Minibinder design against an HNH endonuclease signature motif containing protein from Enterobacteriaceae

Target sequence: MQARIGQGNFRAECLRLYPAGPVTGITFQPLLRASHIKPWSACQTAKERLDPHNGLMLAAHIDTLFDSGWISFANEGDILISNHLDFVTCDKLNLPERIIALPKSSYNYLQWHREYIFKG

Starting binder: MIYAKFTEEEFKAQLENFEKLVEDPAEVLRFRKWAKKRVPEGEKWFDRNFERALKELRKKFPGVDFE

Folding the sequences together gives this model.
């Protein structure tokens, strides 16, 4: 099975979409991870797994929050924050209210994340 | 930022966690403002529960005016 082949290509394509991390504004690429929106394991096709629109370039701590469902994103870029993330942590994270509007090709993946990963 | 609205149970959990974690009394007013945005319109349990929490917060930060 070649399910993980192309991860390097995935990162390169995600970097073309996001030369700066959309949440933090970090341009120093070694600090950014190419994070799947719909998790690699949940994807049903190689097309979904390799699609750069199923990715975001996230700093490590943002990636942890996103992958665990403490945050998600609306299609227009508003950050959704779980009701279960405590105020003190949230305040210290200094998250922006909104990131750039996300591409329409990402919308189905974002909807999946909001429904199945985001803690609400 | 878009916030889902709290249920009363979720707000009580947020208050309990805030009371345990807060170390700077300036955070109390920021918490109140932040939390109030997430209360459904017309609900009265926000003031009731926050007033209860204020009694405990005043013990933790004596002499501080939380307005």
């Amino acid at each position: 099975m070649q399910a993980r082949i192309g991860q390097g290509n995935f990162r390169a394509e995600c970097l073309r979409l996001y030369p700066a991390g959309p949440v933090t504004g970090i341009t120093f690429q070694p600090l950014l991870r190419a994070s799947h929106i719909k998790p690699w394991s949940a994807c049903q096709t190689a097309k979904e797994r390799l699609d750069p629109h199923n990715g975001l370039m996230l700093a490590a701590h943002i990636d942890t929050l996103f992958d665990s469902g403490w945050i998600s994103f609306a299609n227009e870029g508003d950050i959704l924050i779980s009701n279960h993330l405590d105020f003190v942590t949230c305040d210290k994270l200094n998250l922006p209210e909104r990131i750039i509007a996300l591409p329409k090709s990402s919308y189905n993946y974002l909807q999946w994340h909001r429904e199945y990963i985001f803690k609400g | 930022m878009i916030y889902a609205k709290f249920t009363e149970e979720e707000f009580k959990a947020q208050l309990e966690n805030f009371e345990k974690l807060v170390e700077d009394p300036a955070e109390v007013l920021r918490f109140r403002k932040w939390a109030k945005k997430r209360v459904p319109e017309g609900e009265k349990w926000f003031d009731r529960n926050f007033e209860r929490a204020l009694k405990e917060l005043r013990k933790k930060f004596p002499g501080v005016d939380f307005e």

All structures and binding outcomes here come from computed predictions, not from measurement.

Round 1. E27L replaces a glutamate in the binder's helix 2 that sits near the target's D91, another negative charge. Per the model, E27L probably enhances recognition of the target. L27 rests against target F87, and binder K5 gains a backbone hydrogen bond to target N83. The edit likely helps by trading charge repulsion for hydrophobic contact. This variant becomes the incumbent, the design that later edits are made on and compared with.

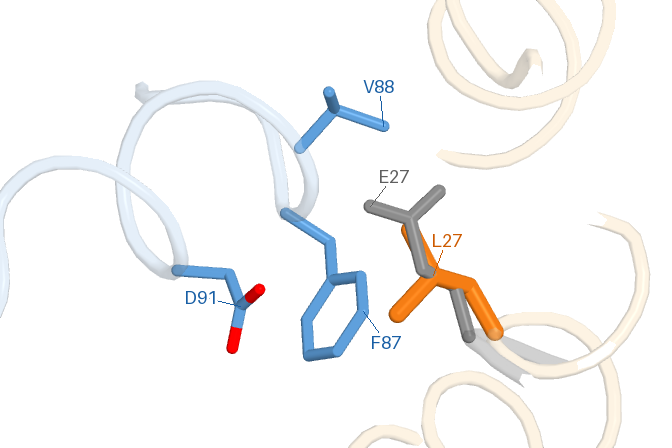
E27L beside target F87, V88 and D91, with the old side chain in gray, the new one in orange and target residues in blue. Only one of the repeated predictions is pictured each time, with dashes for its possible hydrogen bonds; a bond that most other predictions lack is treated as absent in the text.

Round 2. E10D shortens a helix 1 glutamate that hydrogen-bonds to target N83 and lies against both N83 and H84. The variant's predicted grip is much looser than before. D10 still touches N83 but loses the hydrogen bond and the H84 contact, and binder M1 no longer rests on target E97. With the charge unchanged, reach is the likely problem. E10 stays.

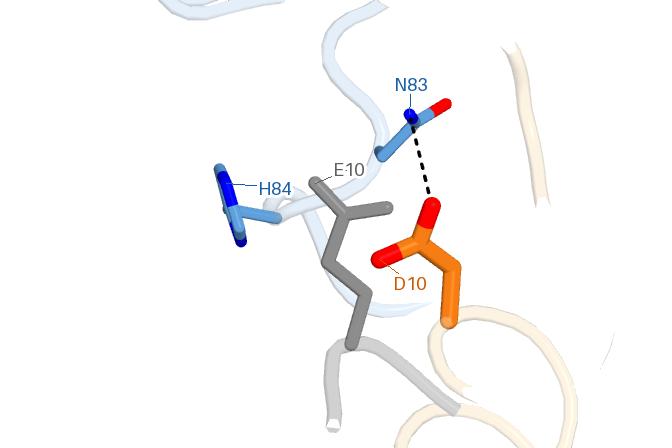
E10D with target N83 and H84.

Round 3. F6L/E10Q changes a loop phenylalanine that leans on target N83, along with the glutamate that contacts N83 and H84. The predicted outcome is far weaker binding than the incumbent's. The variant cannot be placed reliably on the target, so its contacts are unknown. Losing the ring, the charge or both could be responsible, and neither edit is kept.

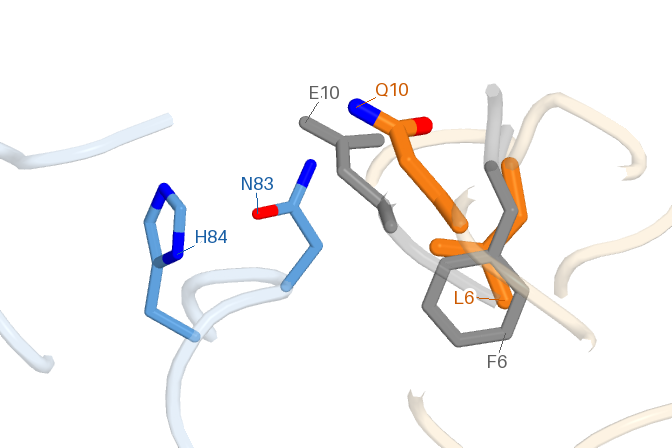
F6L/E10Q with target N83 and H84.

Round 4. A4N/K20R alters a loop alanine that grazes target N83 and a helix 1 lysine with no consistent target contact. Set against the incumbent, the variant is predicted to bind better. N4 brushes target N83, F118 and G120, while R20 makes no lasting contact. These faint changes do not explain the gain, and neither edit can be credited alone. Both are carried forward.

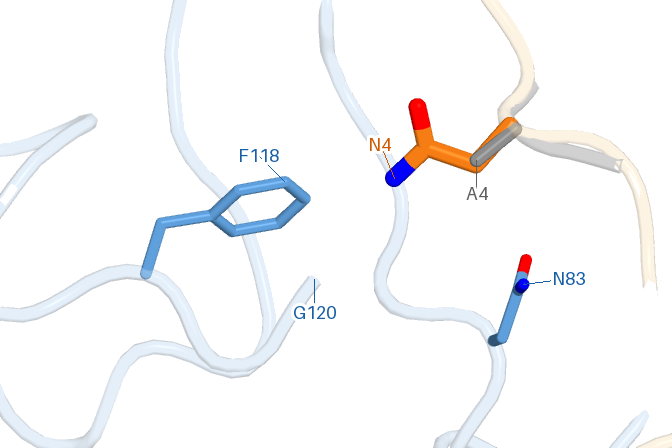
A4N with target N83, F118 and G120.

Round 5. N4P/E10D changes the asparagine that brushes target N83, F118 and G120, and shortens the glutamate against N83 and H84. In the model, the variant behaves as a severely compromised binder, and it shifts on the target. P4 settles against F118 and G120, and D10 keeps the N83 hydrogen bond but misses H84. Binder R20 gains a salt bridge to target D86 and contact with V88, and binder E23 pairs with target K92. However, binder F18 leaves target F87 and V88, and binder L21 leaves D86. E10D was very costly alone and may account for the result, so the proline's effect is unknown. Both edits are dropped.

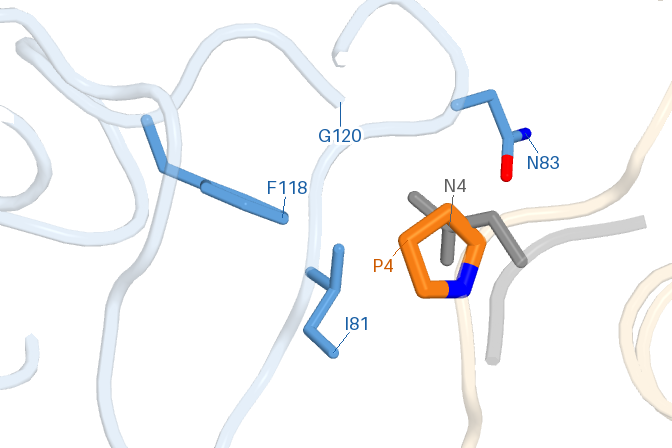
N4P with target I81, N83, F118 and G120.

Round 6. R30F puts an aromatic ring in place of the helix 2 arginine that forms a salt bridge with target D91. Per the model, R30F probably impairs recognition severely. No dependable binding arrangement emerges. Phenylalanine cannot pair with a carboxylate, so the lost salt bridge is the likely cause. R30 stays.

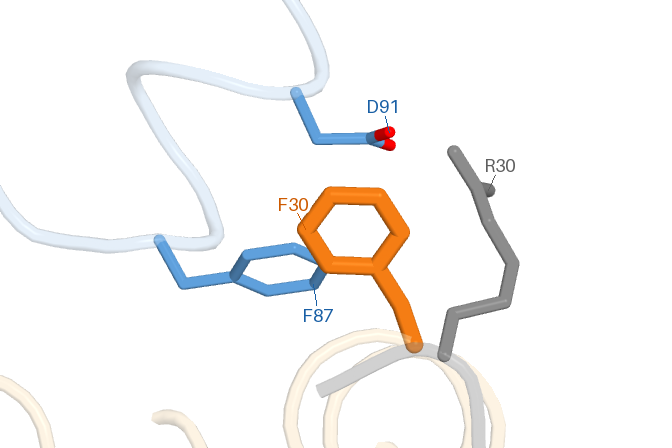
R30F with target F87 and D91, the variant overlaid on the earlier design's pose.

Round 7. N4E/E41K changes two binder loop residues: N4, in light contact with target N83, F118 and G120, and E41, which has no regular partner on the target. The variant's computed grip is looser than before. E4 grazes only N83, and K41 stays out of steady contact. An acid may be unwelcome near F118 and G120, but the charge reversal at 41 could also matter. Neither edit is kept.

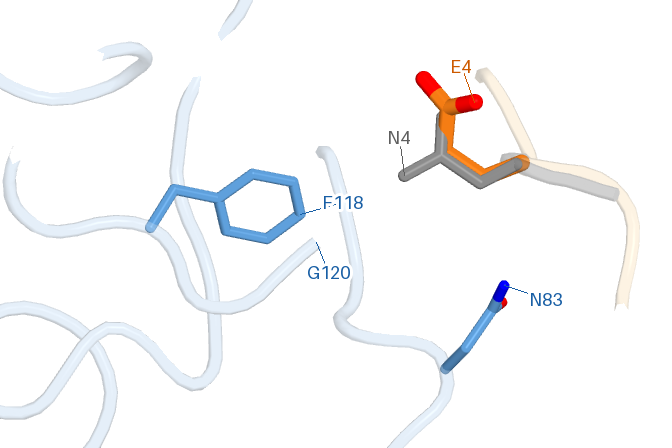
N4E with target N83, F118 and G120.

Round 8. F6M/W34F replaces the phenylalanine against target N83 and a helix 2 tryptophan against target F87. The predicted outcome is binding about on par with the incumbent's. M6 and F34 keep the same partners, and binder R30 now also touches F87. A flexible methionine and a smaller aromatic ring seem able to do the same jobs, at least together. With no clear gain, the incumbent stands.

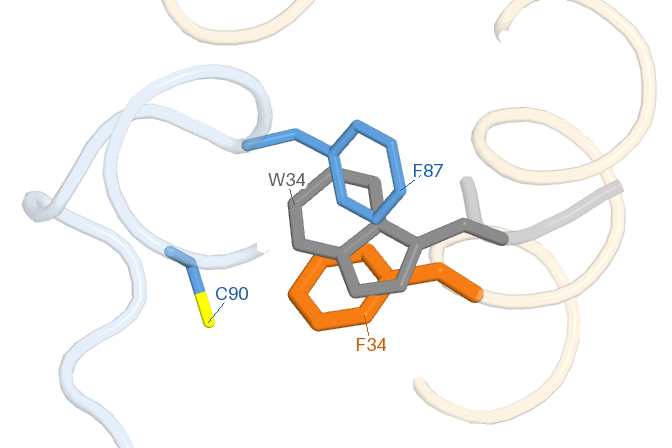
W34F with target F87 and C90.

Round 9. R30L/F31W edits neighbors in helix 2, the arginine paired with target D91 and a phenylalanine against target F87. Compared with the incumbent, the variant's predicted binding is far inferior, and its position on the target is unresolved. Leucine cannot form the salt bridge, which fits round 6, though the bulkier W31 might also crowd F87. Both edits are discarded.

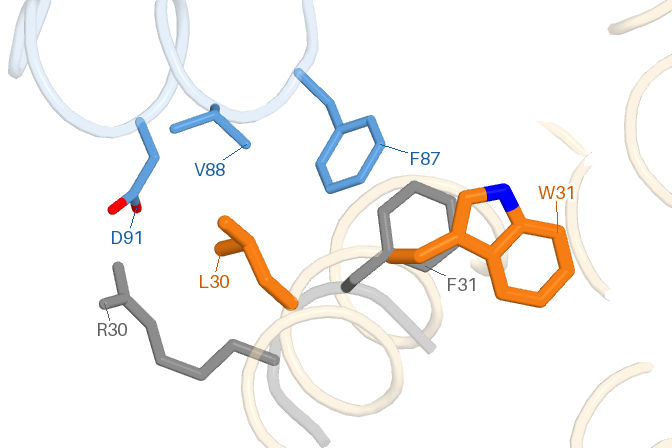
R30L/F31W with target F87, V88 and D91.

Round 10. K5L/N17A changes a loop lysine whose backbone hydrogen-bonds to target N83 and a helix 1 asparagine that lies against target D86. In the model, the variant behaves as an improved binder. L5 keeps the backbone bond, and A17 only skims D86. No new contact accounts for the gain. Alanine's preference for helices might steady helix 1, but the two edits are not tested apart. Both join the incumbent.

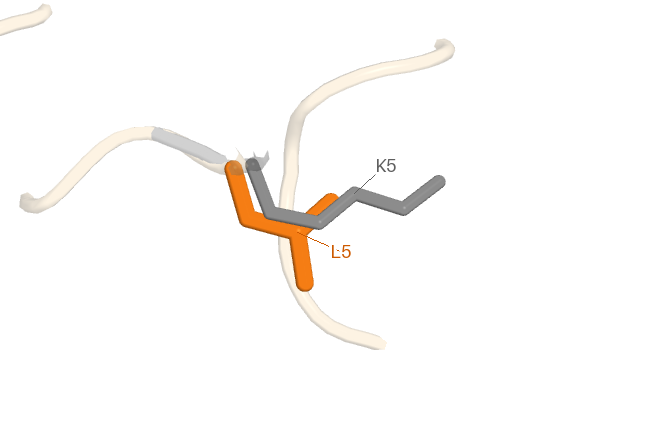
K5L, with no target residue near enough to be drawn.

Round 11. Y3E replaces a tyrosine near the binder's N terminus that rests on I81, in a target strand. Per the model, Y3E probably impairs recognition. E3 finds no stable partner, and binder M1 loses its contacts with target I81 and L95 and its backbone pairing with E97. A carboxylate suits isoleucine poorly, and the ring probably helped hold the end of the chain in place. Y3 stays.

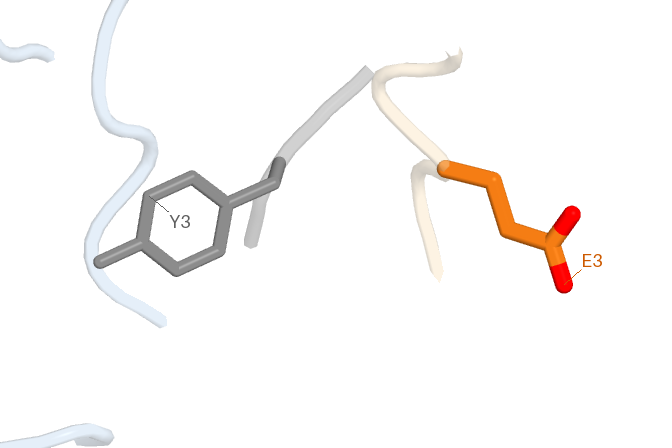
Y3E with the old binder overlaid on the new pose and no target residue near enough to be drawn.

Round 12. F6I/Q14Y changes the phenylalanine against target N83 and a helix 1 glutamine that hydrogen-bonds to the target backbone at N83, L85 and F87. The variant's predicted grip is far looser than before, with no trustworthy placement on the target. Tyrosine is unlikely to reproduce the bonds of glutamine's compact amide, though the branched isoleucine may share the blame. Neither edit is retained.

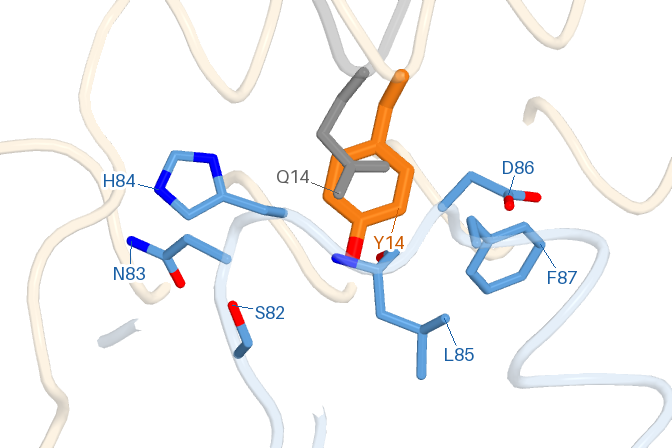
Q14Y with target S82, N83, H84, L85, D86 and F87, the variant overlaid on the earlier design's pose.

Round 13. R30V puts a small branched side chain in place of the arginine paired with target D91. The predicted outcome is much weaker binding than the incumbent's, and the complex again has no reliable arrangement. Large, medium and small hydrophobic residues have now all fared badly here, which points to the missing positive charge more than to size. R30 is kept.

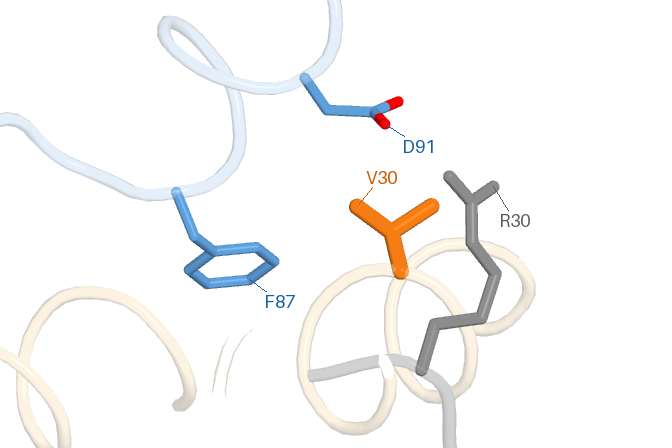
R30V with target F87 and D91.

Round 14. M1L/L21F changes the first residue, which nestles against target I81, L95 and E97 and hydrogen-bonds to E97 through its backbone, and a helix 1 leucine against target D86 and V88. Set against the incumbent, the variant is predicted to bind less well. L1 has no steady contact, and F21 keeps only V88. Binder I2 loses its backbone pairing with target I79 and I81, and binder Y3 comes off I81. The N terminus appears to peel away, although either edit could contribute to the decline. Both are dropped.

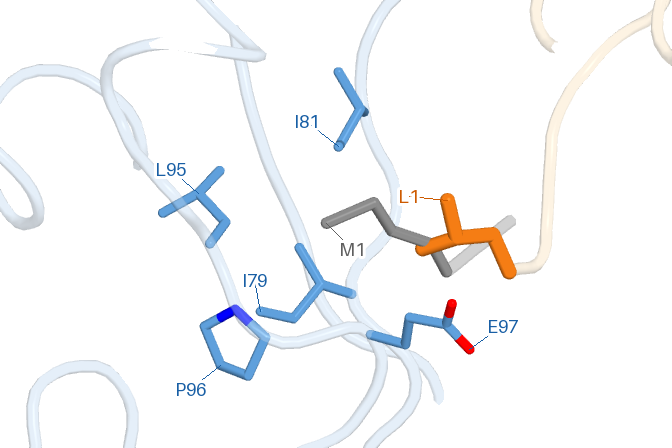
M1L with target I79, I81, L95, P96 and E97.

Round 15. L21A/W34L shrinks the leucine against target D86 and V88 and the tryptophan against target F87. In the model, the variant behaves as a badly compromised binder whose position cannot be pinned down. Both edits remove hydrophobic bulk around the same target helix, and leucine lacks the ring that F34 preserved in round 8. Their separate costs are unknown, and the incumbent stands.

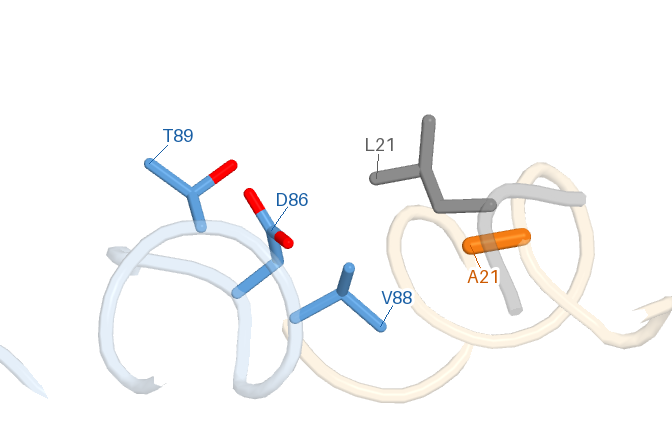
L21A with target D86, V88 and T89, the variant overlaid on the earlier design's pose.

Round 16. M1L/N4Y replaces the methionine against target I81, L95 and E97 and the asparagine that now brushes target N83 and G120. Per the model, the pair probably impairs recognition. Y4 lies against target F118 and G120, but L1 merely grazes E97, and binder I2 and Y3 lose the same contacts as in round 14. That repetition implicates the shared edit, M1L: methionine's longer, unbranched chain may anchor the terminus in a way leucine cannot. Neither edit is kept.

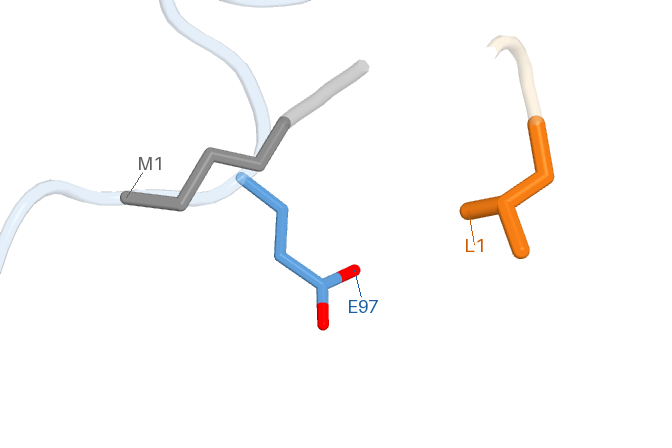
M1L with target E97, the old binder overlaid on the new pose.

Round 17. F6Y adds a hydroxyl to the ring that leans on target N83. The variant's predicted grip is much looser than before. Y6 still touches N83, and binder L27 gains contact with target D91. However, binder M1 loses a backbone hydrogen bond to target E97, I2 loses its pairing with target I81, and L21 leaves target D86. These scattered losses suggest that the hydroxyl does not fit and disturbs how the binder sits. F6 stays.

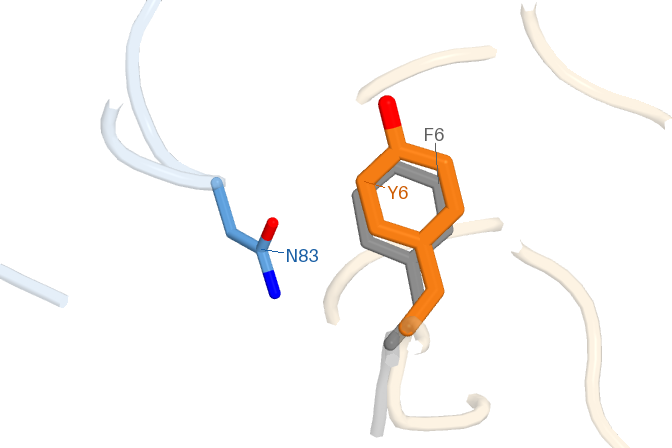
F6Y with target N83.

The best design overall is the incumbent from round 10, carrying A4N/K5L/N17A/K20R/E27L. It is predicted to bind far better than the starting binder, with a confidently modelled interface.

Final binder: MIYNLFTEEEFKAQLEAFERLVEDPALVLRFRKWAKKRVPEGEKWFDRNFERALKELRKKFPGVDFE

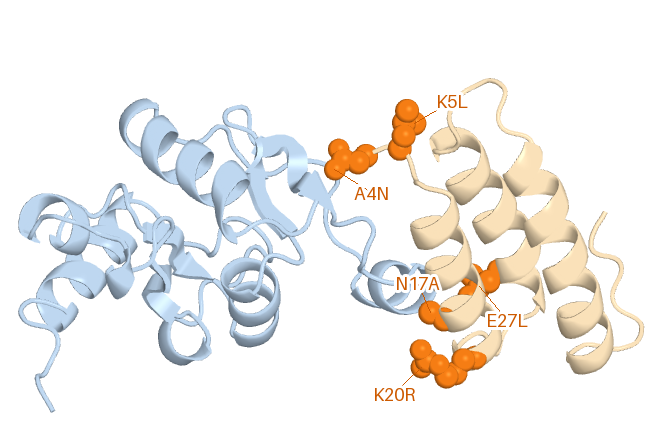
The final complex, with the target in pale blue, the binder in pale orange and side chains that differ from the start as orange spheres.

The predictions favor a binder that holds three parts of this target. The first is the strand from D78 to I81, with nearby L95 and E97. Here binder I2 pairs its backbone with target I79 and I81 and rests against D78 and L80, while binder M1 and Y3 cover I81. Methionine at 1 and a ring at 3 are preferred, since variants with leucine at 1 or glutamate at 3 lose contacts beyond the edited residue.

The second is the target loop around N83, which takes hydrogen bonds from the binder's L5 backbone and from E10, Q14 and R38. The predictions favor glutamate at 10, long enough to reach H84 as well, and retaining Q14 for its bonds to the target backbone. Position 6 suits phenylalanine, and probably methionine, but not tyrosine.

The third is the target helix bearing F87, V88 and D91. Binder F18, L21, L27, F31 and W34 supply hydrophobic cover for F87 and V88, and phenylalanine appears to be an acceptable substitute at 34. Opposite D91, the predictions favor arginine at 30 and leucine at 27. The changes to avoid are an acid beside D91, a hydrophobic residue in place of the salt bridge, and shrinking positions 21 and 34 together.